The target was a DUF2057 domain-containing protein from Ferrimonas, and the sequence used may be a single domain of it.

Target sequence: MRKLPLATLAAALVLSATASATSLELPKGFYATDVNGQPVSAHATTLELDAGKQVVTLRYANPYIGQRNLHETVVSKPIYVVFTTDGQSNYNLNADIPYHLKDAKAFAKKPKFTIQQDDQQIAYQAYIGNGAVTALLAD

Its site combined strands, loops and a short helical stretch, and was approached by an 81-residue helical minibinder.

Starting design: MNEENMNPVERRQEKIARAIEEVREEIRKGGLSPELEKLDKKLERLIKRLRESKDPKERRKLFRDLLATYLAYIQKVEKEQ

Structure prediction before any mutation:
Amino acid sequence: MRKLPLATLAAALVLSATASATSLELPKGFYATDVNGQPVSAHATTLELDAGKQVVTLRYANPYIGQRNLHETVVSKPIYVVFTTDGQSNYNLNADIPYHLKDAKAFAKKPKFTIQQDDQQIAYQAYIGNGAVTALLAD
Amino acid sequence: MNEENMNPVERRQEKIARAIEEVREEIRKGGLSPELEKLDKKLERLIKRLRESKDPKERRKLFRDLLATYLAYIQKVEKEQ
């Protein structure tokens, strides 16, 4: 009883430690397409990062209920995020995710978010992709 | 370039480097501000070093620096328009 849950948790922690690298956790609605120019799975909610300057390509995509109860997926342009890691910490991307379609459309045009290390906001630069940047970094 | 001898990662990096060079060529036609000139020369150096490096770890660092520099370059171009 006690040993099974503890052994399972210890094994899971060991596996996580063996993959230990600095990371970025994404909130619901955000996904990455690239980390440092390498494609990543859109299903990944935690991105593995390196020490130093990192370039992460994100998009916001979330379904909403629109007029006549039809679903509409709101999608942002690519968001290129540049920030510096210490190579040791786990980072979080946080955003106030809109609940309603109208707010979501505004949000997707100009996504607002923070990047935090241990609940402190850190500096980053974000670029909303245009066609040339998108074509360059798309697969 | 001998693209046939590249692994998939190197092939993607080279494709992106060539695209950056094409954008640089178009932007240079209009003349570069001093700040753009600095970024343009940095892009050139990073691409050269990337092509000369055989070490995957070094190439990964050079490529991320290239992408970050390119984003700064394009942002500066857009601000000057």

On the target, the strands contributed D34, K53, V55, Y80, V82 and Y127, and the helix supplied the hydrophobic V133 and L136. The loops included N36 through P39, D50 and A51. The binder faced this surface with helices 1 and 3. All structures and effects described here were computed, not measured. Each variant was made from the best design so far, the incumbent, and compared with it.

Under R12L, predicted affinity for the target went down sharply. The binder's R12, on helix 1, had rested against the target's P39. Leucine is shorter and has neither charge nor side-chain hydrogen bonding, but the variant could not be placed reliably, so its contacts offered no explanation.

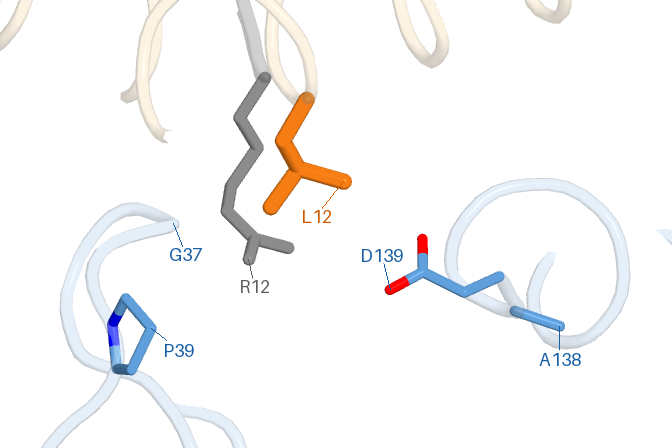
R12L is shown near target G37, P39, A138 and D139, with the old side chain gray, the new one orange and the target's residues blue. These views use one predicted model apiece and draw its polar contacts as dashes; the text counts only contacts that most of the models share.

For R64L, the model expected binding to hold. On binder helix 3, arginine had lain against target N36 and K53 and hydrogen-bonded to the backbone of A51 and K53. Leucine kept the packing without those bonds, while binder D65 gained a salt bridge to K53. Either the bonds were worth little or the new charge pair offset their loss.

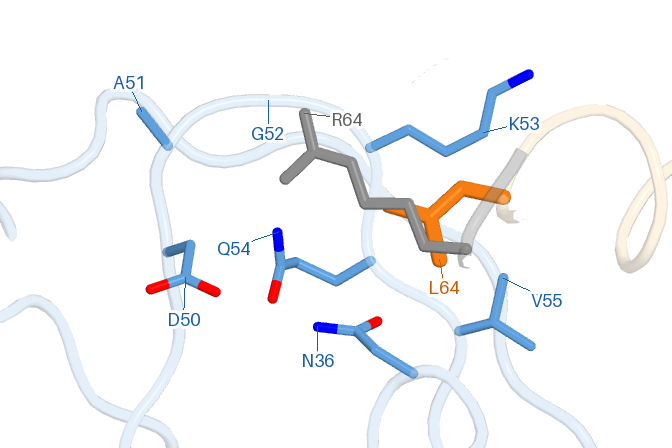
R64L is shown with target N36, D50 through Q54, and V55.

Following R12Y, the target was predicted to be bound less well than by the incumbent. The tyrosine lay against target D34 and G37 instead of P39. A neutral ring may be a poorer partner than arginine for a patch containing an aspartate and exposed backbone.

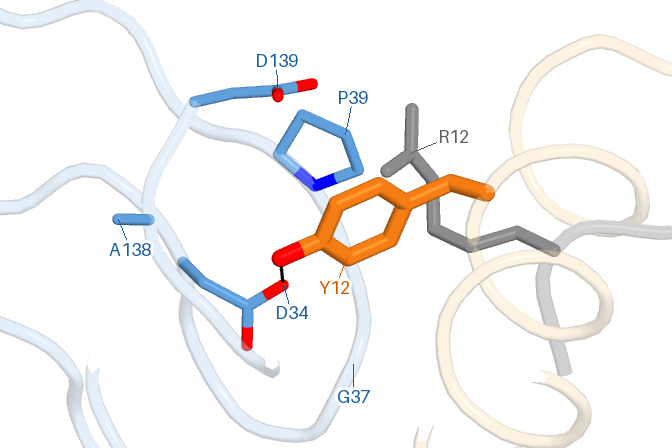
R12Y is shown with target D34, G37, P39, A138 and D139.

Under I16V, computed affinity held steady. Valine, one carbon smaller, still reached target L136 from helix 1, so the hydrophobic contact survived. Binder R64 lost its hydrogen bond to the target's A51 backbone at no evident cost.

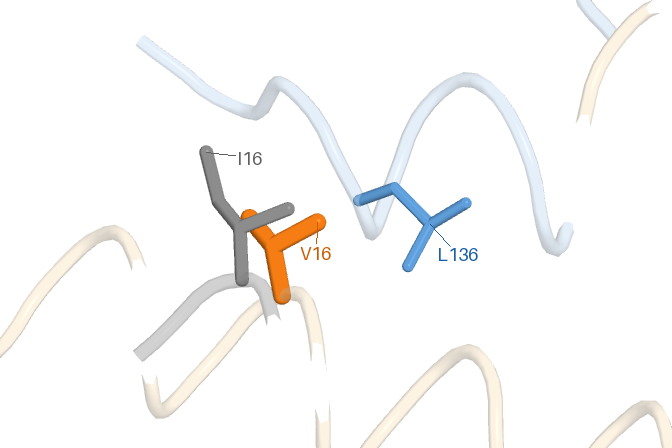
I16V is shown beside target L136.

For I20V, the model expected essentially unchanged binding. One turn further along helix 1, isoleucine had only grazed target L136, and valine made no lasting contact. There was apparently little to lose.

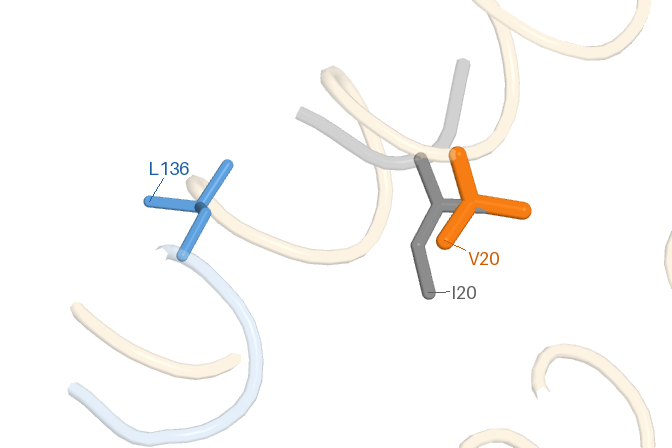
I20V is shown near target L136.

Following L67P, predicted binding was far weaker than the incumbent's. The binder's leucine had nestled against target V55, and the variant gave no trustworthy arrangement of the complex. Proline lacks the backbone amide hydrogen that a helix needs, so it probably disturbed helix 3 as well as removing a hydrophobic contact.

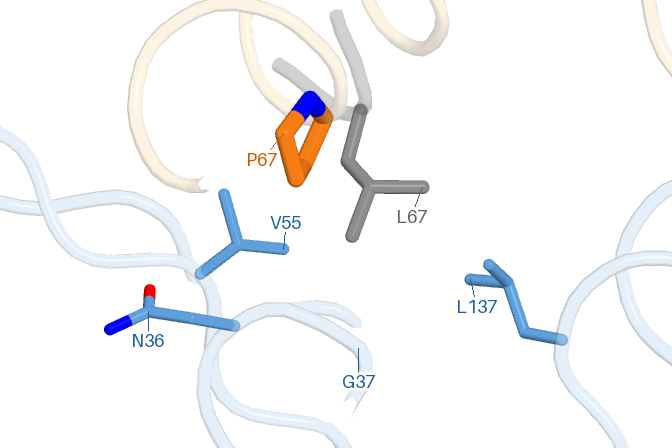
L67P, laid onto the earlier design's pose, is shown with target N36, G37, V55 and L137.

Under R64A, predicted affinity went up greatly, and this variant became the incumbent. Alanine touched only target N36, giving up arginine's packing against K53 and its backbone hydrogen bonds. The remaining contact did not explain the gain. One plausible reading is that a small, helix-favoring residue let helix 3 sit more comfortably than a bulky one had.

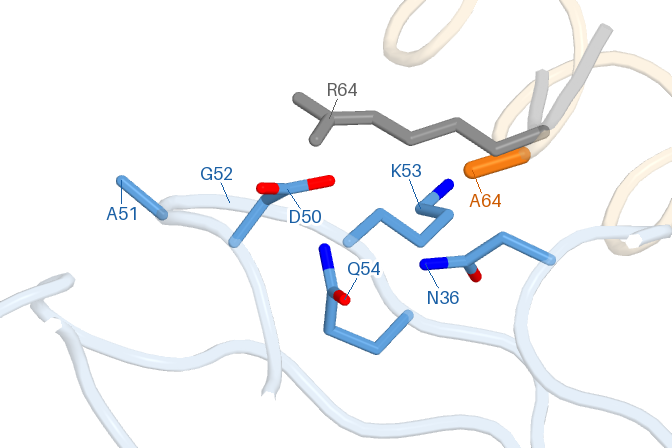
R64A is shown with target N36 and D50 through Q54.

For A64K, the model expected binding to fall. Lysine kept the contact with target N36, leaned on K53, formed a salt bridge with D50 and hydrogen-bonded to the A51 and K53 backbone. Elsewhere, binder R12 bonded to the target's L137 backbone, L71 reached target V133, and I74 reached target N130. A richer set of contacts thus went with a poorer prediction, perhaps because accommodating the long side chain cost more than it returned.

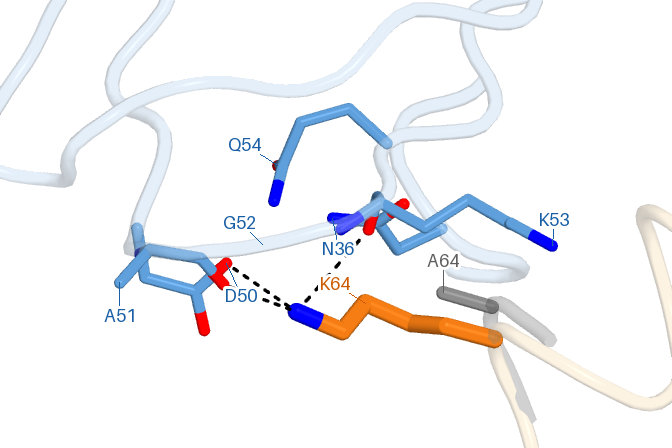
A64K is shown with target N36 and D50 through Q54.

Following A64M, the target was predicted to be held far less well than by the incumbent. Methionine lay against target N36 and K53, but the binder's neighboring F63 lost its contacts with N36 and G37. New contacts by binder R12 and L71 did not make up the difference. Since methionine is uncharged, this suggested that bulk itself was a problem here.

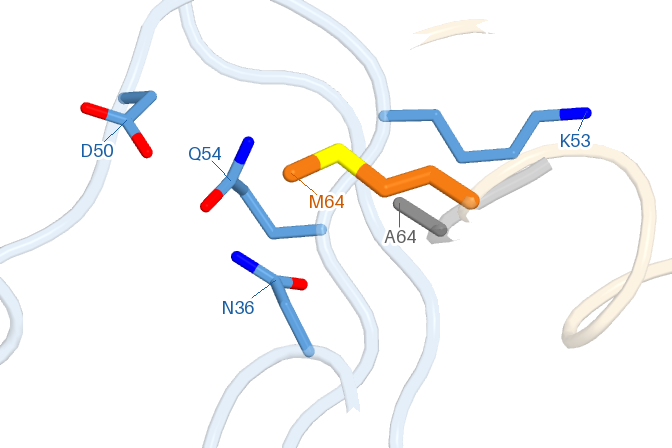
A64M is shown with target N36, D50, K53 and Q54.

Under A64D, computed affinity went down steeply. Alanine's contact with target N36 gave way to a complex too uncertain to interpret. Aspartate is fairly short, but it is a poor helix former and costly to shield from water, and it could have been repelled by target D50.

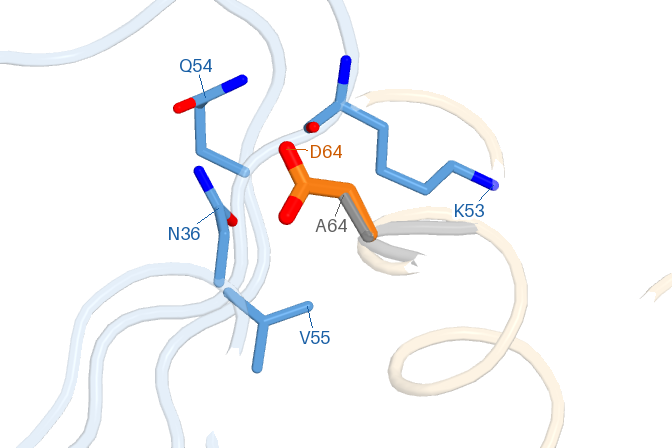
A64D, laid onto the earlier design's pose, is shown with target N36, K53, Q54 and V55.

For K48R, the model expected binding to stay about level. This replacement exchanged one positive side chain for another on binder helix 2, and neither made sustained contact with the target.

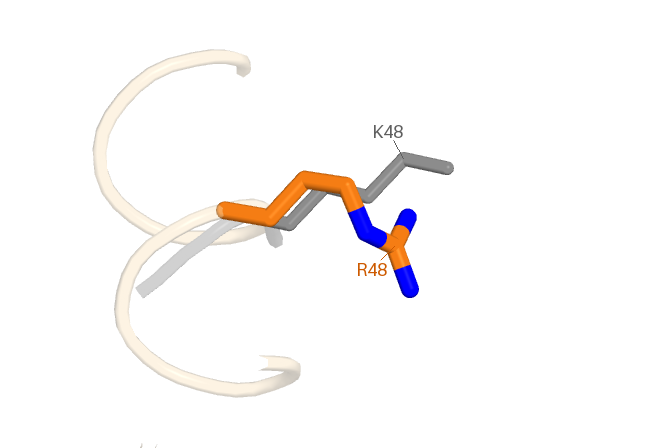
K48R is shown with no target residue close enough to be drawn.

Following R12F, predicted binding was weaker than the incumbent's. With alanine at 64, binder R12 had formed a salt bridge with target D34 and hydrogen bonds to the G37 and L136 backbone, besides resting on P39. Phenylalanine could supply none of that polar chemistry, a likely reason for the decline, and simply lay against G37. On helix 3, F63 lost target G37 and L67 lost target V55, although L71 gained target V133.

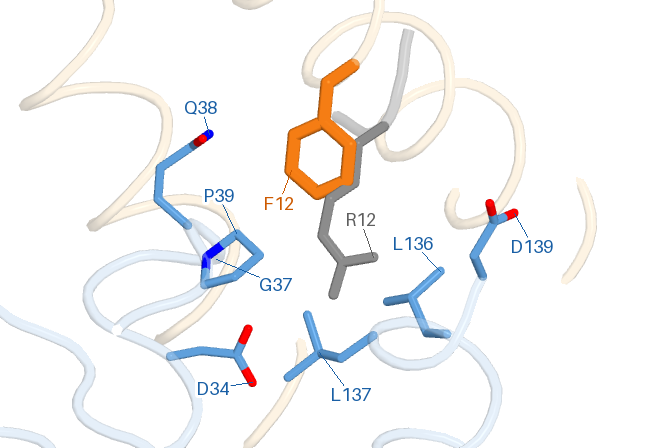
R12F is shown with target D34, G37, Q38, P39, L136, L137 and D139.

Under A64Q, modelled affinity dropped a long way. Glutamine kept the contact with target N36 and added a hydrogen bond to D50. Binder R12 bonded to the target's L137 backbone and binder L71 and I74 met target V133, but F63 came away from target G37, as it had with methionine. A larger residue at 64 again seemed to fit poorly, even with a polar partner available.

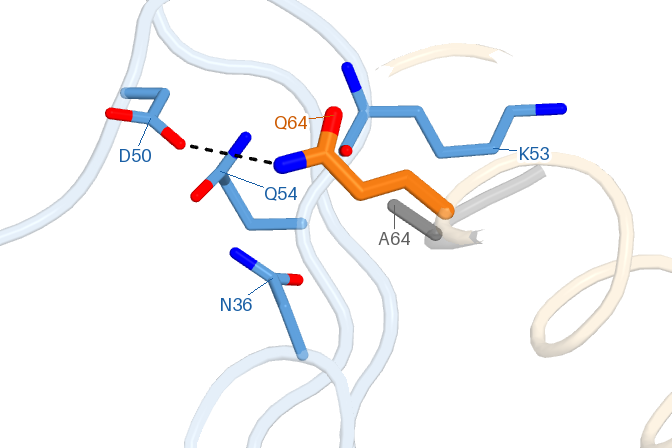
A64Q is shown with target N36, D50, K53 and Q54.

For Q75H, the model expected binding to rise, and the variant took over as the incumbent, retaining R64A. Both glutamine and histidine lay against target Y127 from the far end of helix 3, but histidine's flat aromatic ring may suit a tyrosine better. Binder A64 lost its contact with target N36, while R12 bonded to the target's L137 backbone and L71 reached target V133. Those additions had also appeared in poorer variants, so they could not by themselves account for the gain.

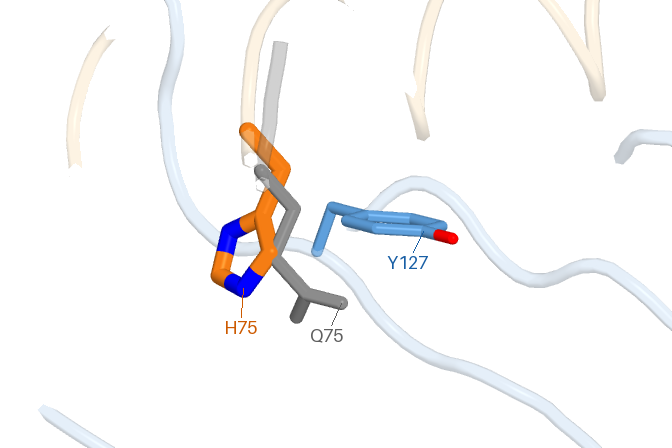
Q75H is shown beside target Y127.

Following R12Q, the target was predicted to be bound more weakly than by the incumbent. Arginine had paired with target D34, hydrogen-bonded to the G37 and L137 backbone, and lain against G37 and P39. Glutamine only brushed G37 and Q38. Binder A64 regained target N36, while L71 lost target V133. Polarity alone seemed insufficient without arginine's reach and charge.

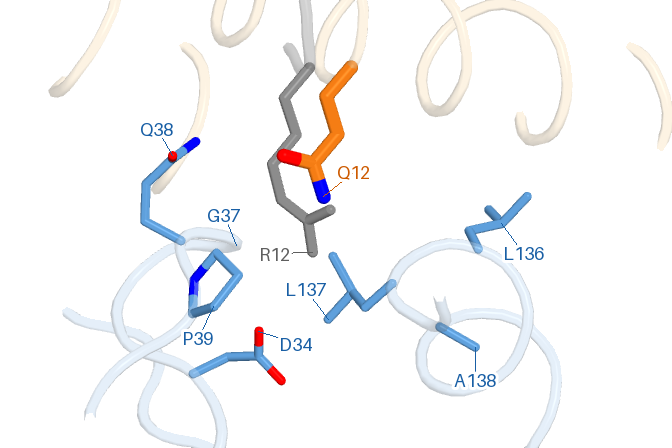
R12Q is shown with target D34, G37, Q38, P39, L136, L137 and A138.

Under V23I, predicted affinity stayed much the same. Neither valine nor the slightly larger isoleucine engaged the target consistently from this position on binder helix 1, and the incumbent was retained.

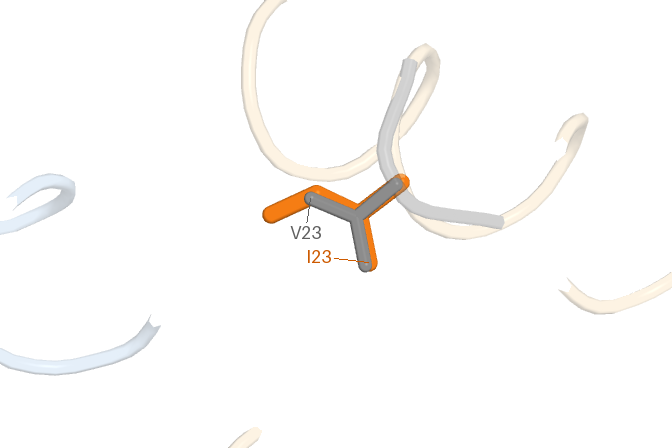
V23I is shown with no target residue close enough to be drawn.

The best design overall carried R64A/Q75H. It was predicted to bind far better than the starting design, and its interface was modelled with confidence.

Final design: MNEENMNPVERRQEKIARAIEEVREEIRKGGLSPELEKLDKKLERLIKRLRESKDPKERRKLFADLLATYLAYIHKVEKEQ

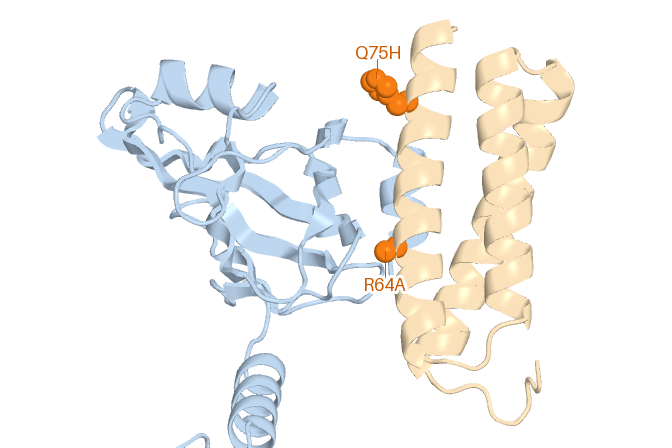
The final complex is shown with the target pale blue, the binder pale orange and the side chains changed by R64A/Q75H as orange spheres.

For this target, the predictions favored arginine at binder position 12, where it could pair with target D34 and bond to nearby backbone. Leucine, tyrosine, phenylalanine and glutamine all did worse. At 64 they favored alanine over every larger side chain tried, even those that added polar contacts. At 75 they preferred histidine to glutamine against target Y127.

The rest of the modelled interface was largely hydrophobic. Binder I16 and I20 met target L136, with valine tolerated at either position in the starting design. On helix 3, F63 covered target N36 and G37, L67 met N36 and V55, A68 met K53 and V82, Y70 met V133 and L136, and L71 met Y80, Y127 and V133. Binder R60 and D65 formed salt bridges with target D50 and K53, respectively, and E78 hydrogen-bonded to target N130, while binder K42 sat near the like-charged K53. Most of these positions were never varied, so their preferences remained untested, and conservative replacements at 23 and 48 made little difference. The predictions chiefly argued against removing the arginine at 12, placing bulk or a negative charge at 64, and interrupting helix 3 with proline at 67.